User: The target is the bacterial proteic killer suppression protein: MELRFKNSKIKKQCEDPKRAQRDFGLRMGTVLTQRVAELWAATCLLDIKFISAARLHRLKGDRKYQYAVDLVNPYRLVFEPLLQDGVEIWDLDRIDIIRIEQVVNYHGK
The starting antibody Fv is: VH: QVQLVQSGAEVKKPGASVKVSCKASGYTSIFSVVNWVRQAPGQGLEWMGEIFPVNGNTYYDEKFQGRVTMTRDTSISTAYMELSRLRSDDTAVYYCARLEFGKPRSFDYWGQGTTVTVSS VL: DIQMTQSPSFLSASVGDRVTITCRASQSIYEFLAWYQQKPEKAPKRLIYKASNLDSGVPSRFSGSGSGTEFTLTISSLQPEDFATYYCQQYRSRPRTFGQGTKLEIK

Modelled complex:
Amino acid sequence: MELRFKNSKIKKQCEDPKRAQRDFGLRMGTVLTQRVAELWAATCLLDIKFISAARLHRLKGDRKYQYAVDLVNPYRLVFEPLLQDGVEIWDLDRIDIIRIEQVVNYHGK
Amino acid sequence: QVQLVQSGAEVKKPGASVKVSCKASGYTSIFSVVNWVRQAPGQGLEWMGEIFPVNGNTYYDEKFQGRVTMTRDTSISTAYMELSRLRSDDTAVYYCARLEFGKPRSFDYWGQGTTVTVSS
Amino acid sequence: DIQMTQSPSFLSASVGDRVTITCRASQSIYEFLAWYQQKPEKAPKRLIYKASNLDSGVPSRFSGSGSGTEFTLTISSLQPEDFATYYCQQYRSRPRTFGQGTKLEIK
């Protein structure tokens, strides 16, 4: 898929495994790089649904336009699909552009 | 600019193995997938598989499963495809390609091809 | 595996003609199709991705259309440099699969 990034900090964390490990530690940095690799390699968001370890899910409330994949519990990688005309947020087979937003703690921010 | 340079032509006997290299010159993303595609004389393009340089993960077409091994050395920006138990119908030009779909990273880079001839 | 079938396998046309090449998928690939041009003894060159998006530097006489299982490549006014073999490729699923090719010859 086409990956975009909210800011240069998350971009560097996703694109550089050494930066990911520096900022998040060895275990979480490694999992982040793996999730970014999976997102990059996917043709569309539907492909990620079949990666059970990623546990792709849609967020709720004020984040209802965002998805997350699991990192090391309780952390997740949050991203927002960029929807083309006529594509709905649930059309996983037609979503092929995403913007990576942030790493969040599952219990909070 | 990215250029993919492949190893030279090879002549092999049936039952042998061949290992083709594909070196990227210039900047390459470690997330960019390396595809391997072959073309027998007078025939169409046949996708063999792919390798993901960041983690070494591979996906092979079933017809090559058990005979093909794709590897990489990220320190020298080089990918490898090894095909074992060669047969005469493995005679082909073997291409490596880095293919990206979508903006802003829409591009395709192909190696020059490596001719492998399998004959007794 | 998703099979890709091109039609026709061979095509002969004159400079200035409008040419259409068809590609059919054995199951829906949505819009995840690319078109390639290959000249003799050269690596393929991609013309179109996602069914209809022209790659940078590709002449505007090339266009693609379709979704689901049926796709077309059109050359609106054939030029001498357009004689080549054309391939479609689906990238919806692994393994990636190519059509058998269409050889375009200039009369």
How does it sit?

Advisor: All contacts and binding verdicts here come from predicted structures, not measurements. Numbering is sequential along each chain.

Heavy-chain F31 lies against a helical patch formed by target C14, E15, T33, V36, A37 and W40. Light-chain F32 and Y91 meet target T43, while light-chain K50 and R92 form salt bridges with target D96 and D47, respectively. This design is the current lead.

User: What happens with heavy-chain I30Y and F31I plus light-chain Y91T?

Advisor: Heavy-chain I30 touches target P17, heavy-chain F31 covers the helical patch, and light-chain Y91 rests on target T43. The mutant ranks far lower. It has no reliable pose, so lost aromatic packing is only a possible cause.

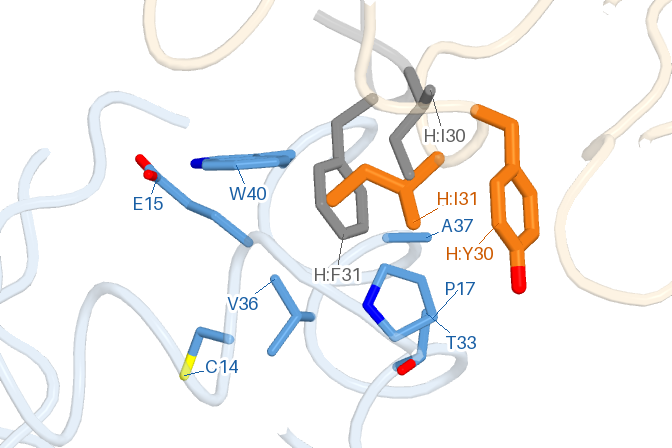
Heavy-chain F31I and I30Y near target P17, V36 and W40, with old side chains gray, new ones orange and target residues blue. In every panel, a dashed line is a polar contact in that particular model; the description keeps to bonds found in a majority of the models.

User: And heavy-chain F31K, K103T and P104S?

Advisor: F31 occupies the helical patch, K103 has no stable partner, and P104 touches target E2. By the model, binding is far less likely. No dependable pose emerges, though burying lysine's charge in a partly nonpolar patch could be costly.

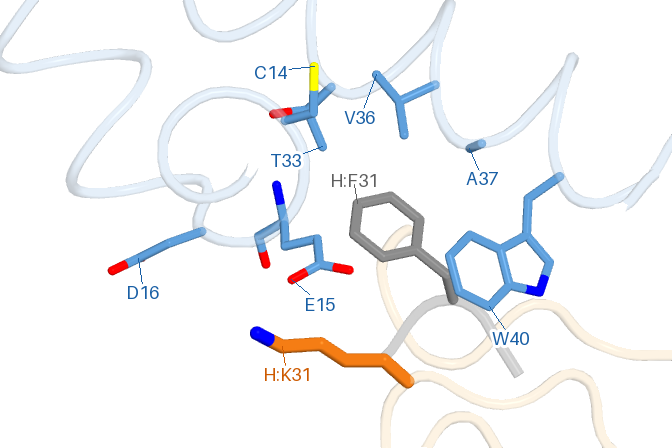
Heavy-chain F31K, laid onto the earlier pose, near target E15, V36 and W40.

User: What about heavy-chain I30P with light-chain E31S?

Advisor: The isoleucine contacts target P17, and the glutamate pairs with target R94. The ranking is essentially unchanged, and the current lead stays. Proline still meets target P17, while serine loses the salt bridge, which may be dispensable or offset by new heavy-chain contacts with target W40.

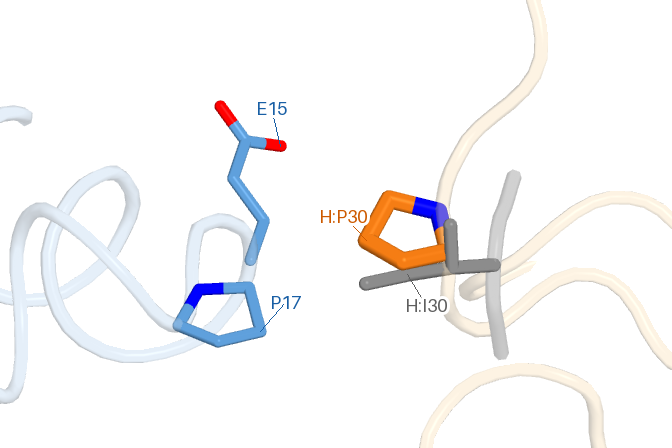
Heavy-chain I30P beside target E15 and P17.

User: How do heavy-chain F101Y and light-chain F32Y fare?

Advisor: Heavy-chain F101 has no consistent contact, and light-chain F32 lies against target T43, C44 and D96. This mutant ranks higher and becomes the current lead. Heavy-chain Y101 meets target W40 and hydrogen-bonds to target E15; light-chain Y32 keeps its packing and bonds to target D96. Hydroxyls reaching carboxylates probably help, though neither substitution is isolated.

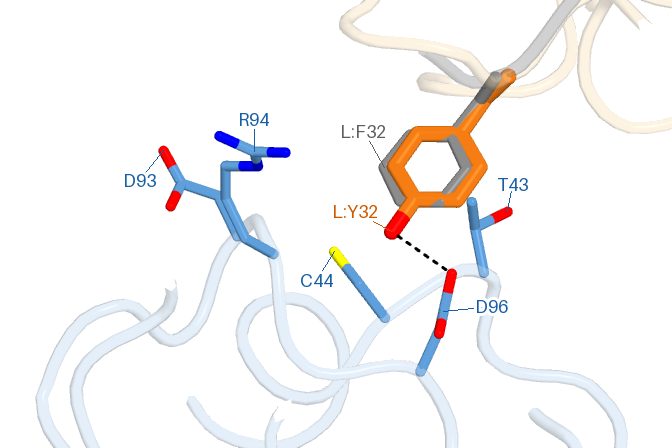
Light-chain F32Y beside target T43, C44 and D96.

User: What of heavy-chain I30P, V54F and L99I?

Advisor: I30 touches target P17, V54 touches target A37, and L99 has no regular partner. The combination is computed to be unfavorable. Phenylalanine spreads over target E15, P17, T33 and A37, but proline only grazes target E15, and heavy-chain F31 loses target T33. The added packing may come at its neighbors' expense.

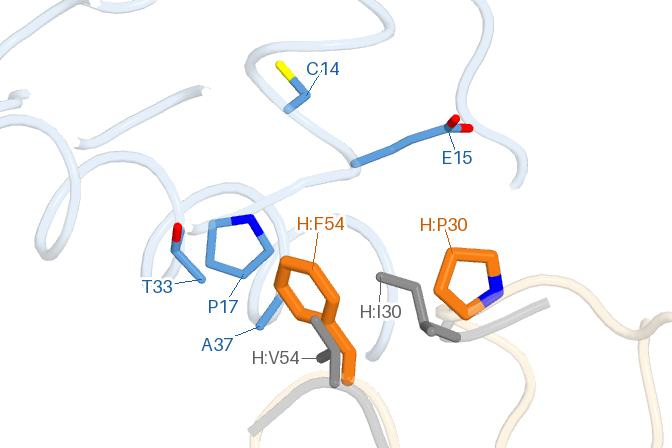
Heavy-chain V54F and I30P near target E15, P17 and T33, with the old binder laid onto the new pose.

User: And light-chain Y32M with R96G?

Advisor: Light-chain Y32 contacts target T43, C44 and D96, while light-chain R96 brushes target T43. The mutant ranks lower. The pose shifts, with methionine meeting target D47 and F50 instead, suggesting that the ring helps position the light chain.

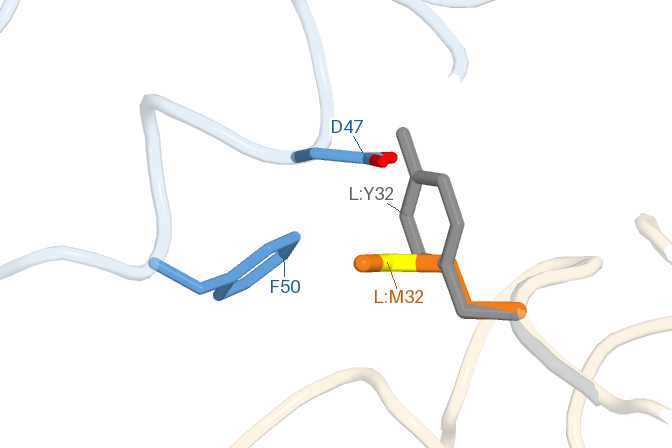
Light-chain Y32M near target D47 and F50, with the old binder laid onto the new pose.

User: What follows from heavy-chain Y101F and light-chain E31S?

Advisor: The tyrosine touches target W40 and bonds to target E15; the glutamate now only skims target R94. Binding becomes less likely, by the model. Phenylalanine preserves the packing without the hydrogen bond, and serine finds no partner. Since light-chain E31S also appears in a neutral mutant, the missing hydroxyl is the likelier cause.

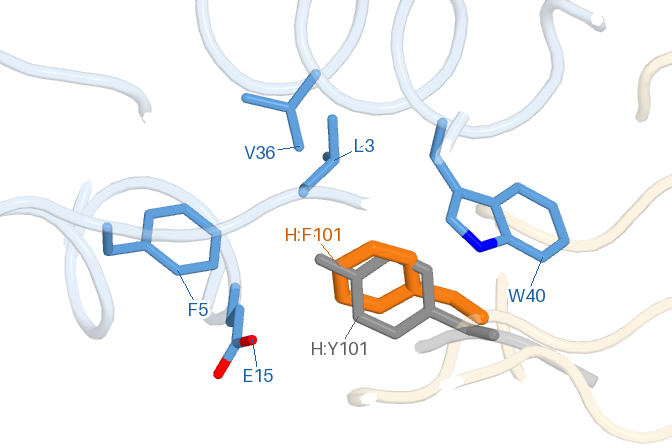
Heavy-chain Y101F beside target E15 and W40.

User: How about light-chain E31L and Y91W?

Advisor: E31 grazes target R94, and Y91 meets target T43 through packing and a backbone hydrogen bond. The pair is computed to be favorable and joins the current lead. Tryptophan keeps only the backbone bond, and leucine has no lasting contact, so the contacts do not explain the gain.

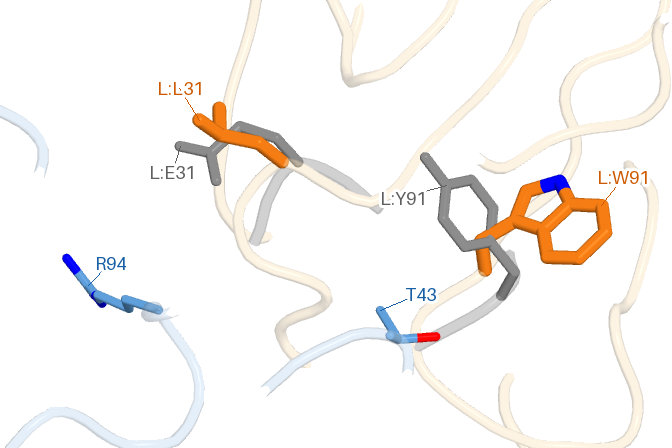
Light-chain Y91W and E31L near target T43 and R94.

User: And heavy-chain F31Y and K103Y with light-chain W91K?

Advisor: Heavy-chain F31 covers the helical patch, heavy-chain K103 brushes target W40, and light-chain W91 has the backbone bond to target T43. This mutant ranks lower. That bond survives and heavy-chain Y103 reaches target R4, but heavy-chain Y31 leaves target T33, V36 and A37 for target F5 and K11. Its hydrogen bond to target E15 may draw the ring away.

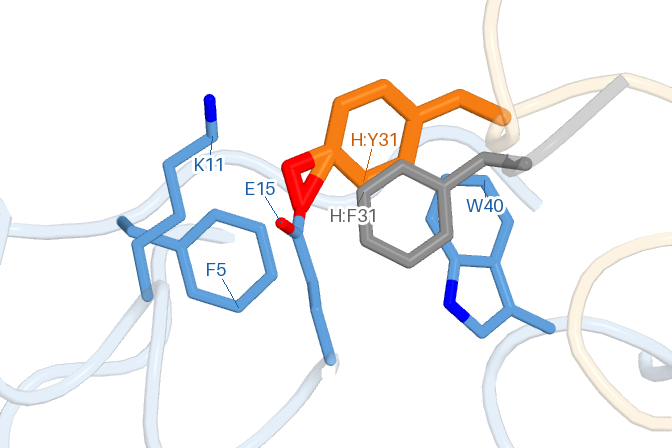
Heavy-chain F31Y near target F5, K11 and E15, with the old binder laid onto the new pose.

User: What about heavy-chain V54L and light-chain Y32E?

Advisor: The valine lightly touches target T33 and A37; the tyrosine covers target T43 and C44 and bonds to target D93 and D96. The model makes binding far less likely and yields no trustworthy pose. Glutamate removes the ring and plausibly repels those aspartates.

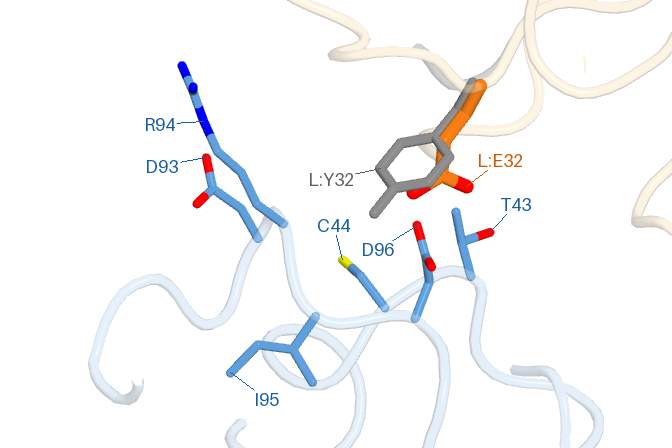
Light-chain Y32E, laid onto the earlier pose, near target T43, D93 and D96.

User: How do heavy-chain F31Q and R105S compare?

Advisor: F31 sits on the helical patch, and R105 bonds to the backbone of target W40, A41 and A42. The mutant ranks about level, leaving the current lead in place. Glutamine covers much of the patch and bonds to the backbone of target C14 and T33, while serine just reaches target T43. Gains and losses may cancel.

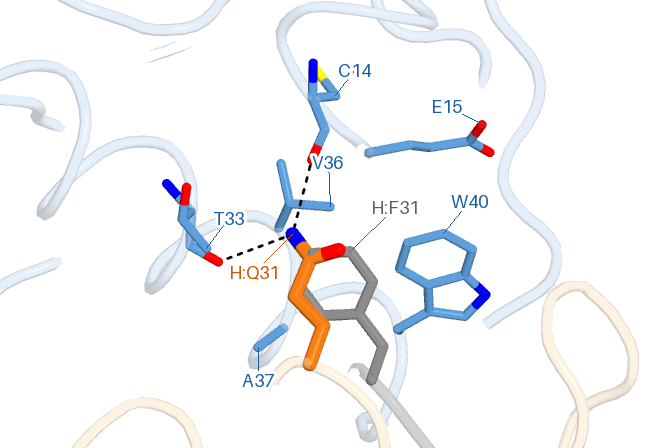
Heavy-chain F31Q among target C14, T33 and W40.

User: And heavy-chain L99F with light-chain Y30H?

Advisor: The leucine skims target W40, and the tyrosine leans on target R94. These substitutions are computed to be strongly unfavorable. Without a reliable pose, the contacts cannot say why; crowding by phenylalanine and poorer packing by histidine are both possible.

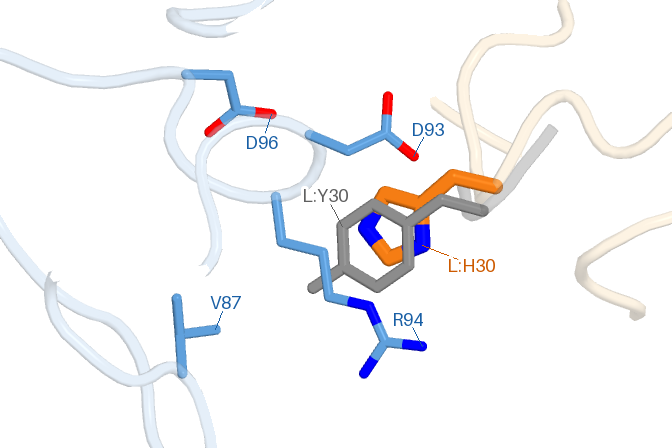
Light-chain Y30H near target D93 and R94.

User: What do heavy-chain V54K and light-chain R92A do?

Advisor: The valine grazes target T33 and A37, and the arginine pairs with target D47. The mutant ranks far lower. Lysine touches target T33, alanine only brushes target T43, and heavy-chain F31 loses target E15. The broken salt bridge probably contributes.

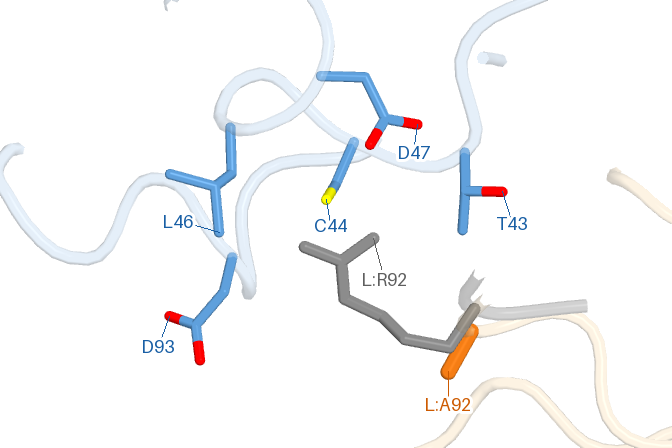
Light-chain R92A near target T43 and D47.

User: What about heavy-chain F52N and V54F with light-chain W91Y?

Advisor: Heavy-chain F52 rests on target A41, heavy-chain V54 skims target T33 and A37, and light-chain W91 bonds to target T43. Ranking higher, this mutant becomes the current lead. Asparagine has no stable partner, heavy-chain F54 settles against target T33 and A37, and light-chain Y91 regains packing with target T43. Heavy-chain V54F also occurs in a lower-ranking mutant, so context seems to matter; removing the neighboring ring may make room.

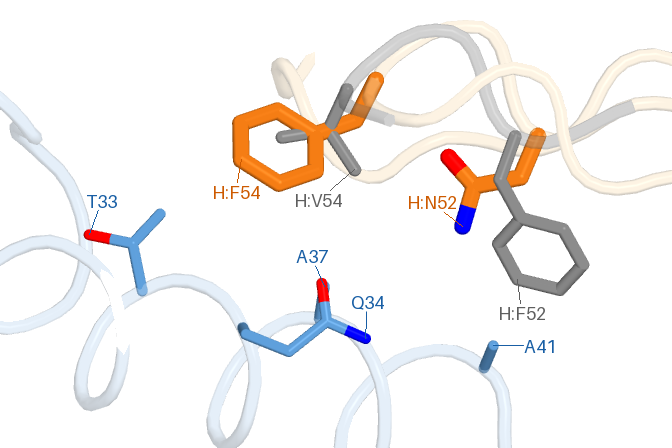
Heavy-chain V54F and F52N near target T33, A37 and A41.

User: And heavy-chain N55D with light-chain Y32Q?

Advisor: The asparagine brushes target Q34; the tyrosine covers target T43, C44 and D96 and bonds to target D93's backbone. Binding is far less likely, by the model. Aspartate bonds to target Q34 and glutamine to target D96, but packing shrinks and light-chain R92 loses target D47. The new bonds apparently cannot compensate.

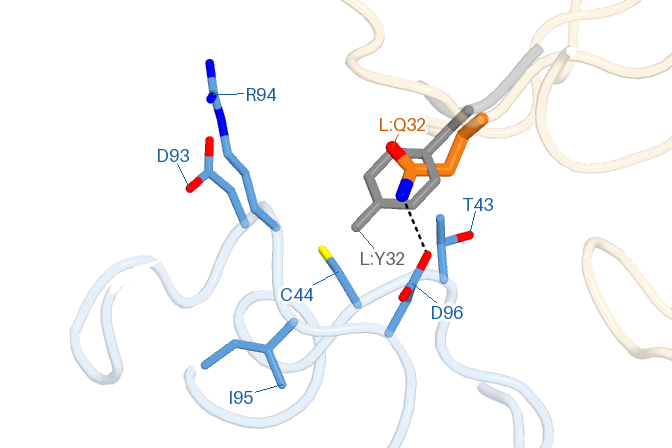
Light-chain Y32Q near target T43, C44 and D96.

User: Which design is best overall?

Advisor: The current lead, which ranks far higher than the start and has a confidently predicted interface. It carries heavy-chain F52N, V54F and F101Y with light-chain E31L and F32Y: VH: QVQLVQSGAEVKKPGASVKVSCKASGYTSIFSVVNWVRQAPGQGLEWMGEINPFNGNTYYDEKFQGRVTMTRDTSISTAYMELSRLRSDDTAVYYCARLEYGKPRSFDYWGQGTTVTVSS VL: DIQMTQSPSFLSASVGDRVTITCRASQSIYLYLAWYQQKPEKAPKRLIYKASNLDSGVPSRFSGSGSGTEFTLTISSLQPEDFATYYCQQYRSRPRTFGQGTKLEIK

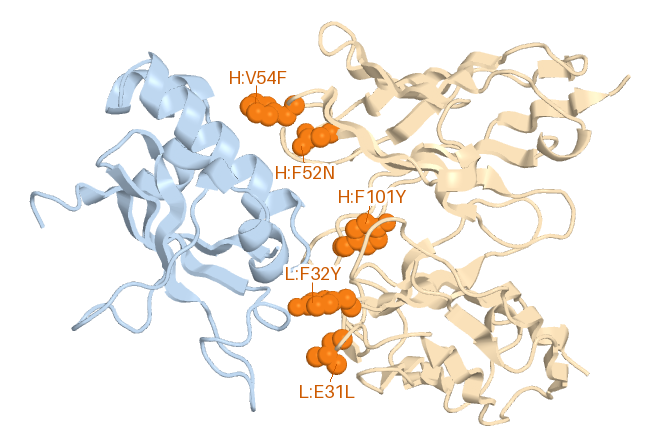
The final complex, with target pale blue, binder pale orange and side chains differing from the start as orange spheres.

User: What does this target want from a binder?

Advisor: Substitutions come in groups, so individual preferences are inferred. On the helical patch, the predictions favor phenylalanine at heavy-chain 31, with glutamine tolerated in one combination, and another phenylalanine at heavy-chain 54 alongside heavy-chain N52. They also favor tyrosine at heavy-chain 101, although its bond to target E15 is not among the final contacts.

Around target T43, they favor light-chain Y32 and Y91, flanked by positive light-chain K50 and R92 pairing with target D96 and D47. They lean against replacing light-chain Y32 with a nonaromatic residue, removing light-chain R92, placing lysine at heavy-chain 31 or 54, or combining heavy-chain L99F with light-chain Y30H.